User: What surface does this antibody Fv cover on its target, a viral winged helix-turn-helix transcription repressor?

Target: MSNNELQLTDLEQQVLEAFCELYCDFVINKGDPVPRRHIKGRCNLSNYKILKALKSLREKGLVKLVREYYEGDLEEEAFMMIGYRPTDKLEATELYKTIEKEVEKEIKEHFKLQ

Starting Fv: VH: EVQLQESGPSLVKPSQTLSLTCSVTGDSVSRRDWSWIRKFPGNKLEYMGYIRSDGEAFYHPSLKSRISITRDTSKNQHYLQLSSVTTEDTATYYCANQYLDYWGEGTLVTVSA VL: DIVLTQSPATLSVTPGDSVSLSCRASQSIKTNLHWYQQKSHESPRLLIKYASALESGIPSRFSGSGSGTDFTLSINSVETEDFGMYFCQQSGRPPPTFGGGTKLEIK

A model of the two together, with the target as the first chain:
Amino acid sequence: MSNNELQLTDLEQQVLEAFCELYCDFVINKGDPVPRRHIKGRCNLSNYKILKALKSLREKGLVKLVREYYEGDLEEEAFMMIGYRPTDKLEATELYKTIEKEVEKEIKEHFKLQ
Amino acid sequence: EVQLQESGPSLVKPSQTLSLTCSVTGDSVSRRDWSWIRKFPGNKLEYMGYIRSDGEAFYHPSLKSRISITRDTSKNQHYLQLSSVTTEDTATYYCANQYLDYWGEGTLVTVSA
Amino acid sequence: DIVLTQSPATLSVTPGDSVSLSCRASQSIKTNLHWYQQKSHESPRLLIKYASALESGIPSRFSGSGSGTDFTLSINSVETEDFGMYFCQQSGRPPPTFGGGTKLEIK
């Protein structure tokens, strides 16, 4: 139902949901940009369709493409990470909040708060 | 660059409390989640638990009655306490960041009479 | 908890050989599988995130593949520095769990 507020096509819906699941993954990935190849691994869609959906999601202000420079301990270890982050608009949606809640519920069910 | 270093006693007697310190440089303990992991003899790894940036700690269910993870933000450190230890708690103990991509050097703790 | 089964337990090779290490999950974890290398007396080093994403500073001879329950770490033309333990780790369902490891040793 939250996706009706966003006016998403079926293609955009699939890609956005895959993105949110990857970005909201519990301990391991929170805070890193999600590259397109991870999204492709979760969607049975062509590269063209995924890129088209990501472009539309960017135009709708739901995701942003980022280029984040990483420095290692040595100069030759430096690299640029290119991927997607949620915007404040997406983080405010029921879709995003529902996925976050499900992750938190899993943590509380499988860890014990002391 | 985040760096982590474990410290504490290398020998603990059965029934005592194992206490370890993780000293963090290159990031603030109060801004991140921090994990403890141990490796048993025989190369079995166990995720023990973590402390969130807000100070709330989460523990593996098998350890819940014996484990405490705390922090001191003024010293930029977080701590592991494991009570009522037995020889089965002999392991190398690691602290790590929330993403498990930065690990301390590890410290071997032997539980022996 | 999700059980990760690594095979083989030990893999004896000559430098220059190409190898594949297997990790199988007890239930689907989608692509939430990560690979670590641990050499003697060192801490674990993250090689690959999310089944296939190579970490910064990791040589391109390392690659990962798989989704769901079956995952593979491949090393193309093993170098002497590659010998050691390899662990898979899942983040698909808390708590995080690790495989039992594969020891890569010189033949």

Model: It covers a hydrophobic patch at the end of the last helix, the tail beyond it, and a neighboring loop flanked by charged helical residues. All structures and outcomes here are computed predictions, not verified by measurement. Numbering is sequential along each chain, and each step alters the template, the best design so far.

User: What do light-chain Y50->F and P94->S do?

Model: Predicted binding is greatly reduced, with no reliable pose. Phenylalanine lacks the hydroxyl for bonding to target D25, and serine probably cannot replace proline against target E106, I107, H110 and F111.

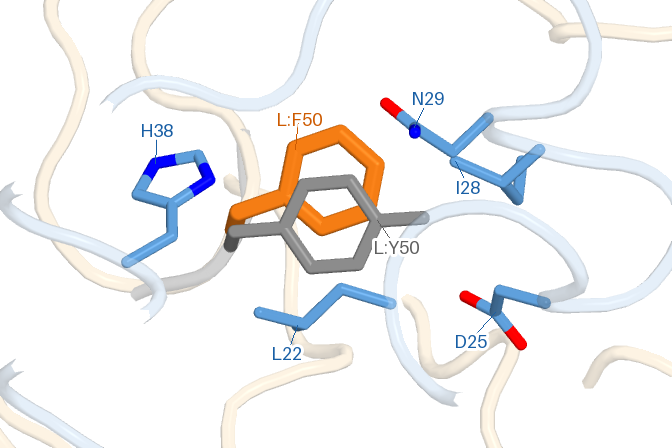
Light-chain Y50->F overlaid on the template's pose near target D25 and H38, with the old side chain gray, the new orange and target residues blue. Each close-up shows one of several predicted models, with close polar atoms joined by dashes; the text follows the consensus of the predictions, so the two can differ.

User: And heavy-chain R52->I with light-chain N32->F and L54->Y?

Model: These are expected to reduce affinity. The pose is uncertain, but isoleucine cannot keep arginine's salt bridge to target E104, nor phenylalanine asparagine's hydrogen bond to target R42.

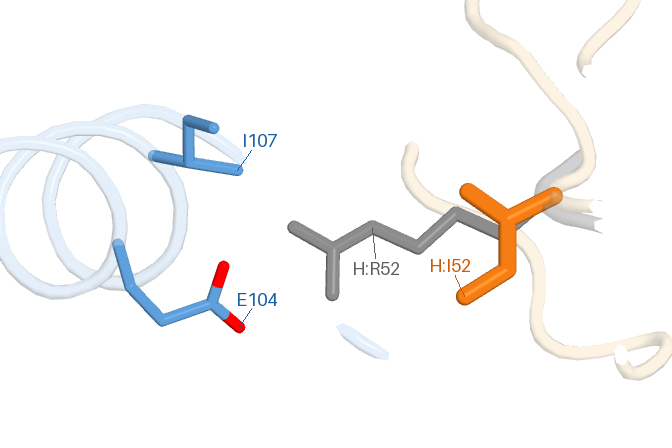
Heavy-chain R52->I overlaid near target E104 and I107.

User: Light-chain R93->Q and P96->L?

Model: Predicted binding is sharply reduced, and placement is unclear. Glutamine lacks the charge that paired with target E106, while leucine may fit target F111 less well than proline.

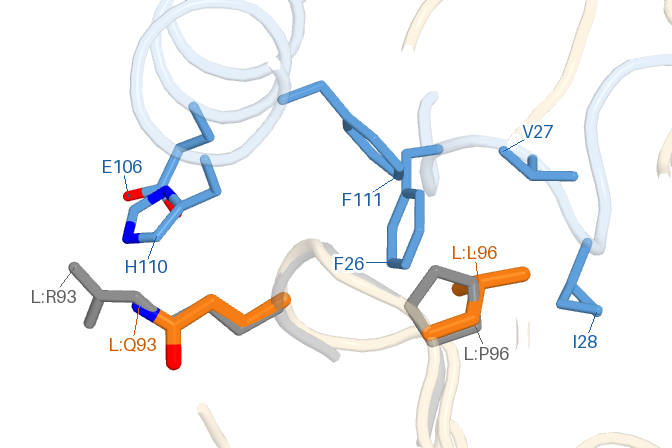
Light-chain R93->Q and P96->L overlaid near target E106 and F111.

User: Light-chain P94->R and P95->T?

Model: A large reduction in affinity is expected. Both prolines rested against target F111, and their rigid rings plausibly shape CDR-L3, though no dependable structure confirms this.

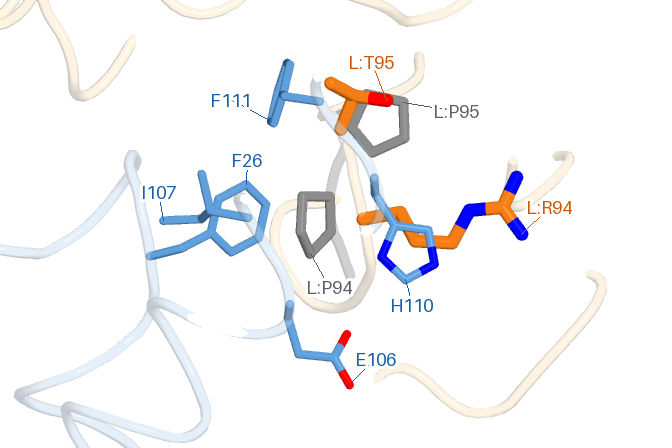
Light-chain P94->R and P95->T overlaid near target H110 and F111.

User: Light-chain N32->S, S91->Q and P95->L?

Model: Predicted binding is much reduced. The original residues met target R42, I28 and F111, respectively. The larger CDR-L3 side chains may crowd the interface, but their placement is unresolved.

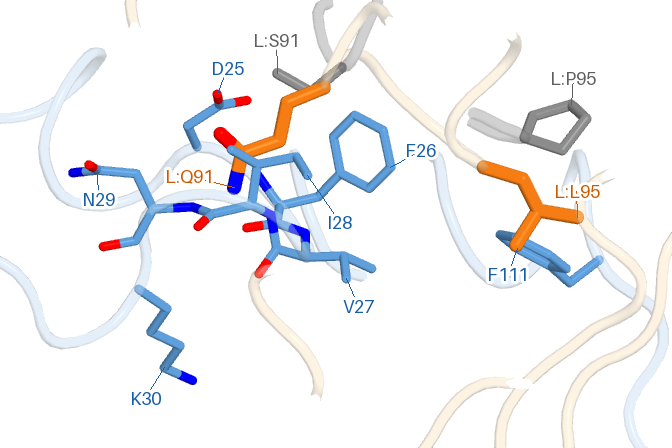
Light-chain S91->Q and P95->L overlaid near target I28 and F111.

User: What about light-chain K49->L, S91->G and P94->T?

Model: They are expected to reduce affinity, leaving the pose uncertain. The framework lysine only grazed the target, so losing serine against target I28 or proline against the last helix may matter more.

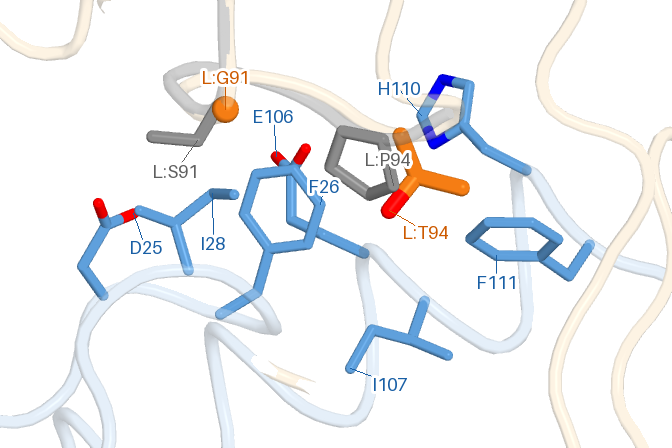
Light-chain P94->T and S91->G overlaid near target I28, H110 and F111.

User: Heavy-chain Y99->G with light-chain Y50->R and S91->T?

Model: Predicted binding is greatly reduced, without a settled pose. The heavy-chain tyrosine covered target I28 and N29, the light-chain tyrosine met D25 and H38, and serine touched I28. Removing both rings probably strips away useful packing.

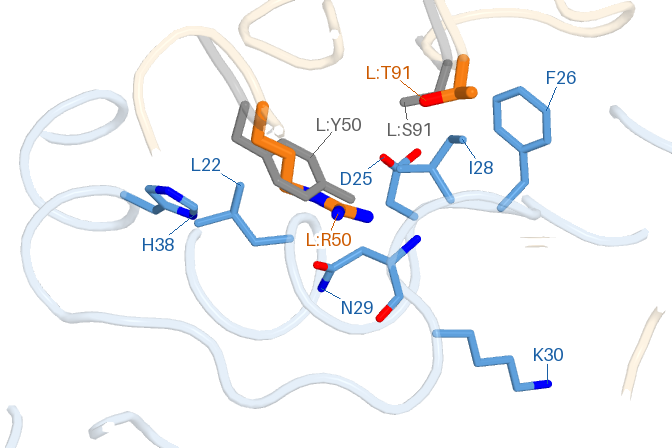
Light-chain Y50->R and S91->T overlaid near target D25, I28 and H38.

User: Heavy-chain F58->L with light-chain T31->N and N32->D?

Model: Predicted binding is essentially unchanged, so the starting design remains the template. Leucine loses target I107, while asparagine gains hydrogen bonds to target G41 and R42. Aspartate pairs with target R42 but lies near the like-charged D25. Gains and losses may cancel.

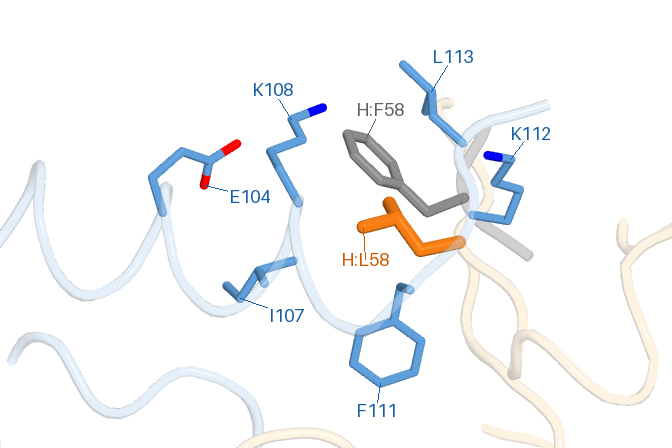
Heavy-chain F58->L beside target I107, F111 and L113.

User: Heavy-chain Y50->V and light-chain S91->K?

Model: This pair is expected to reduce affinity substantially. No trustworthy pose emerges, but valine removes a ring from target F111, and lysine would bring charge beside the hydrophobic target I28.

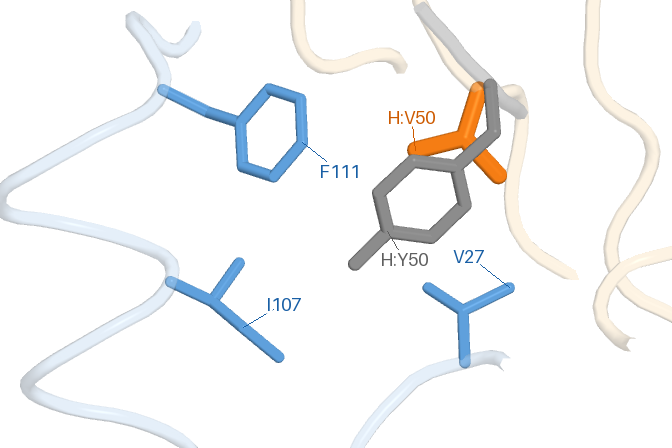
Heavy-chain Y50->V overlaid near target V27, I107 and F111.

User: Heavy-chain Y59->R and Q98->G?

Model: Predicted binding is improved, and this becomes the template. In CDR-H2, arginine keeps the backbone pairing with target K112 and trades a hydrogen bond to Q114 for one to the L113 backbone. Heavy-chain A57 and I69 gain backbone bonds to target Q114, suggesting a better-secured tail. In CDR-H3, glycine only skims target V27 and I28, much as glutamine did. Neither change can be credited alone.

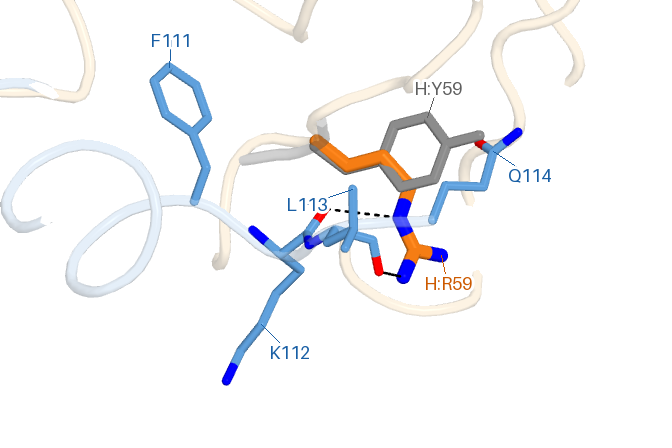
Heavy-chain Y59->R beside target K112, L113 and Q114, with the old binder overlaid on the new pose.

User: Heavy-chain R31->I and D54->K?

Model: Together they are expected to reduce affinity. Neither position had a steady contact, and isoleucine now reaches target Y70. However, heavy-chain E56 loses target L113 and light-chain E55 loses its bond to target H38, which may outweigh that gain.

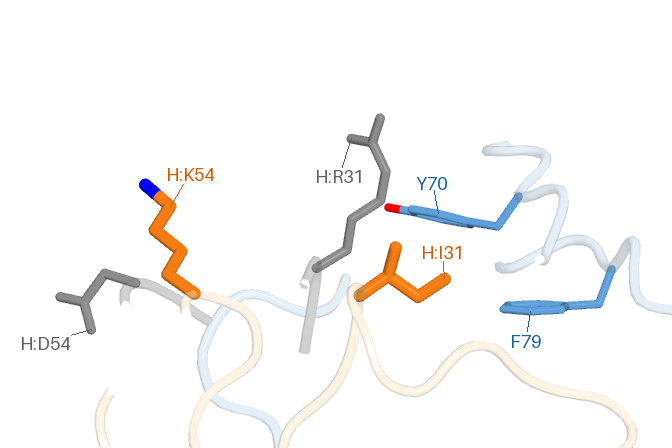
Heavy-chain R31->I and D54->K with target Y70 and F79.

User: Heavy-chain D33->S and D54->K with light-chain T31->N?

Model: This step is expected to enhance affinity, and all three changes join the template. Where aspartate leaned on target N29, serine bonds to the V27 and I28 backbone. Where threonine brushed target R42, asparagine bonds to it and to the G41 and R42 backbone. Heavy-chain Y50 gains a bond to target F26, though light-chain Y50 loses its bond to target D25. Lysine makes no lasting contact, so backbone recognition seems the likelier explanation.

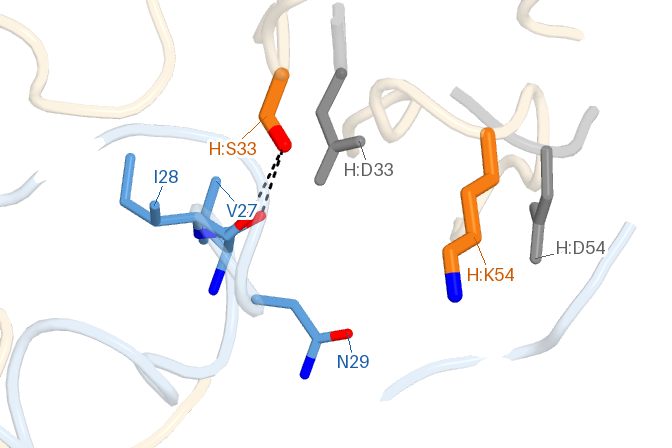
Heavy-chain D33->S and D54->K with target V27, I28 and N29.

User: Heavy-chain G26->I and light-chain E55->K?

Model: Predicted binding is greatly reduced. Isoleucine settles against target F79, which glycine scarcely reached, but the CDR-L2 charge reversal removes a salt bridge to target R37. Heavy-chain Y50 and R52 also lose bonds to target F26 and N29.

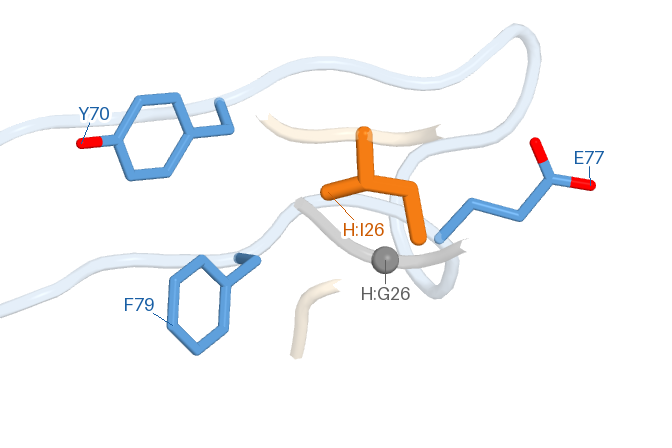
Heavy-chain G26->I beside target Y70, E77 and F79.

User: Light-chain S52->D and E55->G?

Model: Expected affinity is steeply reduced. Aspartate merely swaps a glancing contact with target N44 for one with K40, while glycine gives up target R37. This step and the previous one both lose that salt bridge, suggesting it matters, though neither isolates it.

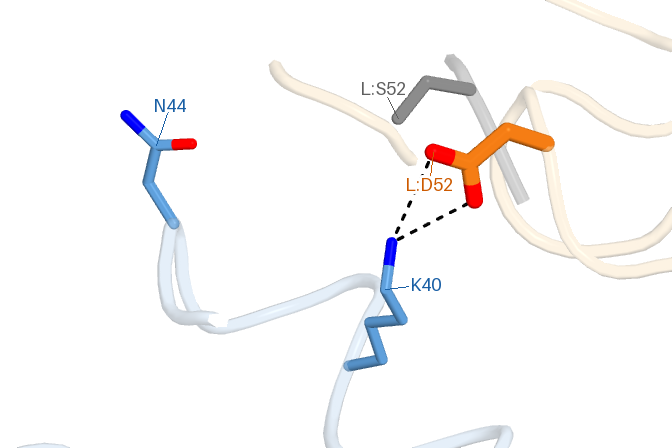
Light-chain S52->D beside target K40 and N44.

User: Heavy-chain R31->I and light-chain N32->S?

Model: Predicted binding is improved, and the template takes both. Isoleucine exchanges arginine's salt bridge to target E68 for packing against Y70. Serine retains a hydrogen bond to target R42, and light-chain S52 gains one to target N44. Both changes appeared in unfavorable steps earlier, so their value probably depends on context.

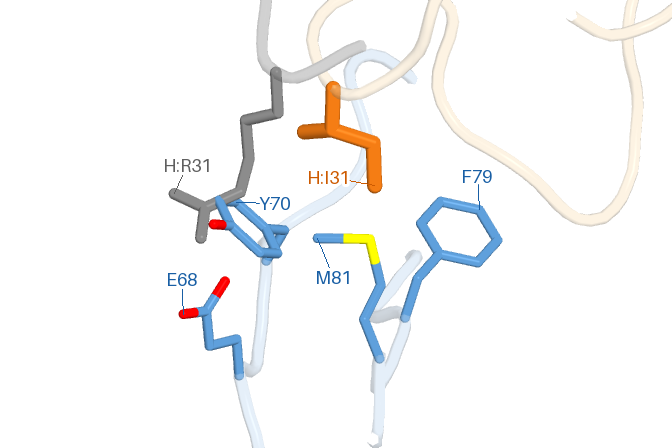
Heavy-chain R31->I beside target E68, Y70, F79 and M81.

User: Heavy-chain F58->L and R59->Y?

Model: These are expected to reduce affinity. Leucine loses target I107, tyrosine lacks arginine's bond to the target L113 backbone, and heavy-chain I69 releases target Q114. The hold on the last helix and tail appears looser.

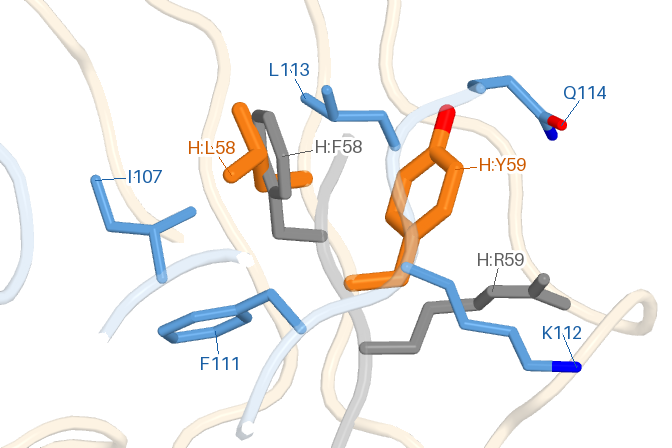
Heavy-chain F58->L and R59->Y beside target I107, L113 and Q114.

User: Heavy-chain V29->K with light-chain S91->F and P96->L?

Model: Predicted binding is severely reduced, with no reliable placement. Both light-chain positions lay by target F26, where extra bulk may not fit. Valine had no steady target contact, so contacts cannot explain its role.

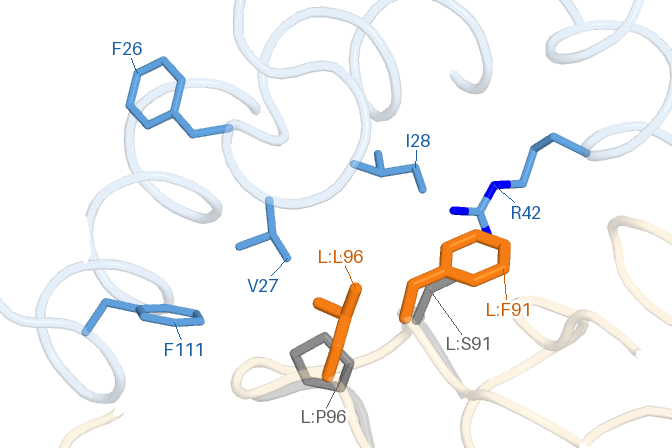
Light-chain P96->L and S91->F with target F26, I28 and F111.

User: Which design is best overall?

Model: The template carrying heavy-chain R31->I, D33->S, D54->K, Y59->R and Q98->G with light-chain T31->N and N32->S. Its predicted binding is greatly improved over the start, and its interface is confidently modelled.

Final Fv: VH: EVQLQESGPSLVKPSQTLSLTCSVTGDSVSIRSWSWIRKFPGNKLEYMGYIRSKGEAFRHPSLKSRISITRDTSKNQHYLQLSSVTTEDTATYYCANGYLDYWGEGTLVTVSA VL: DIVLTQSPATLSVTPGDSVSLSCRASQSIKNSLHWYQQKSHESPRLLIKYASALESGIPSRFSGSGSGTDFTLSINSVETEDFGMYFCQQSGRPPPTFGGGTKLEIK

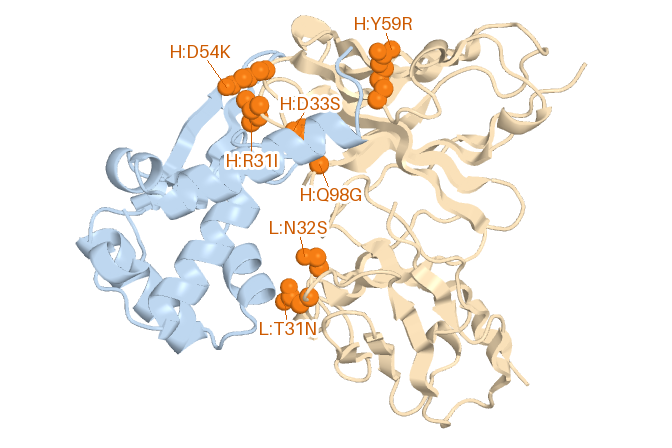
The final complex, with the target pale blue, the binder pale orange and changed side chains as orange spheres.

User: What does this target want from a binder?

Model: The predictions favor rings around target F26, I107 and F111: heavy-chain Y47, Y50 and F58, and light-chain P94, P95 and P96. They also favor heavy-chain Y99 and light-chain Y50 around target H38, and hydrophobic heavy-chain I31 against target Y70.

Exposed target backbone suits hydrogen-bond donors: heavy-chain R59 at the tail, heavy-chain S33 at target V27, and light-chain N31 at target G41 and R42, with a small polar neighbor at light-chain position 32. Complementary charges look worth keeping, namely light-chain R93 for target E106 and acidic residues near target R37, whose partner is light-chain E55 in an earlier template and heavy-chain D101 in the final design.

The predictions argue against replacing the CDR-L3 prolines, enlarging light-chain S91, or removing light-chain E55, heavy-chain Y99 or either chain's Y50. Because every step combined changes, these individual preferences remain inferences.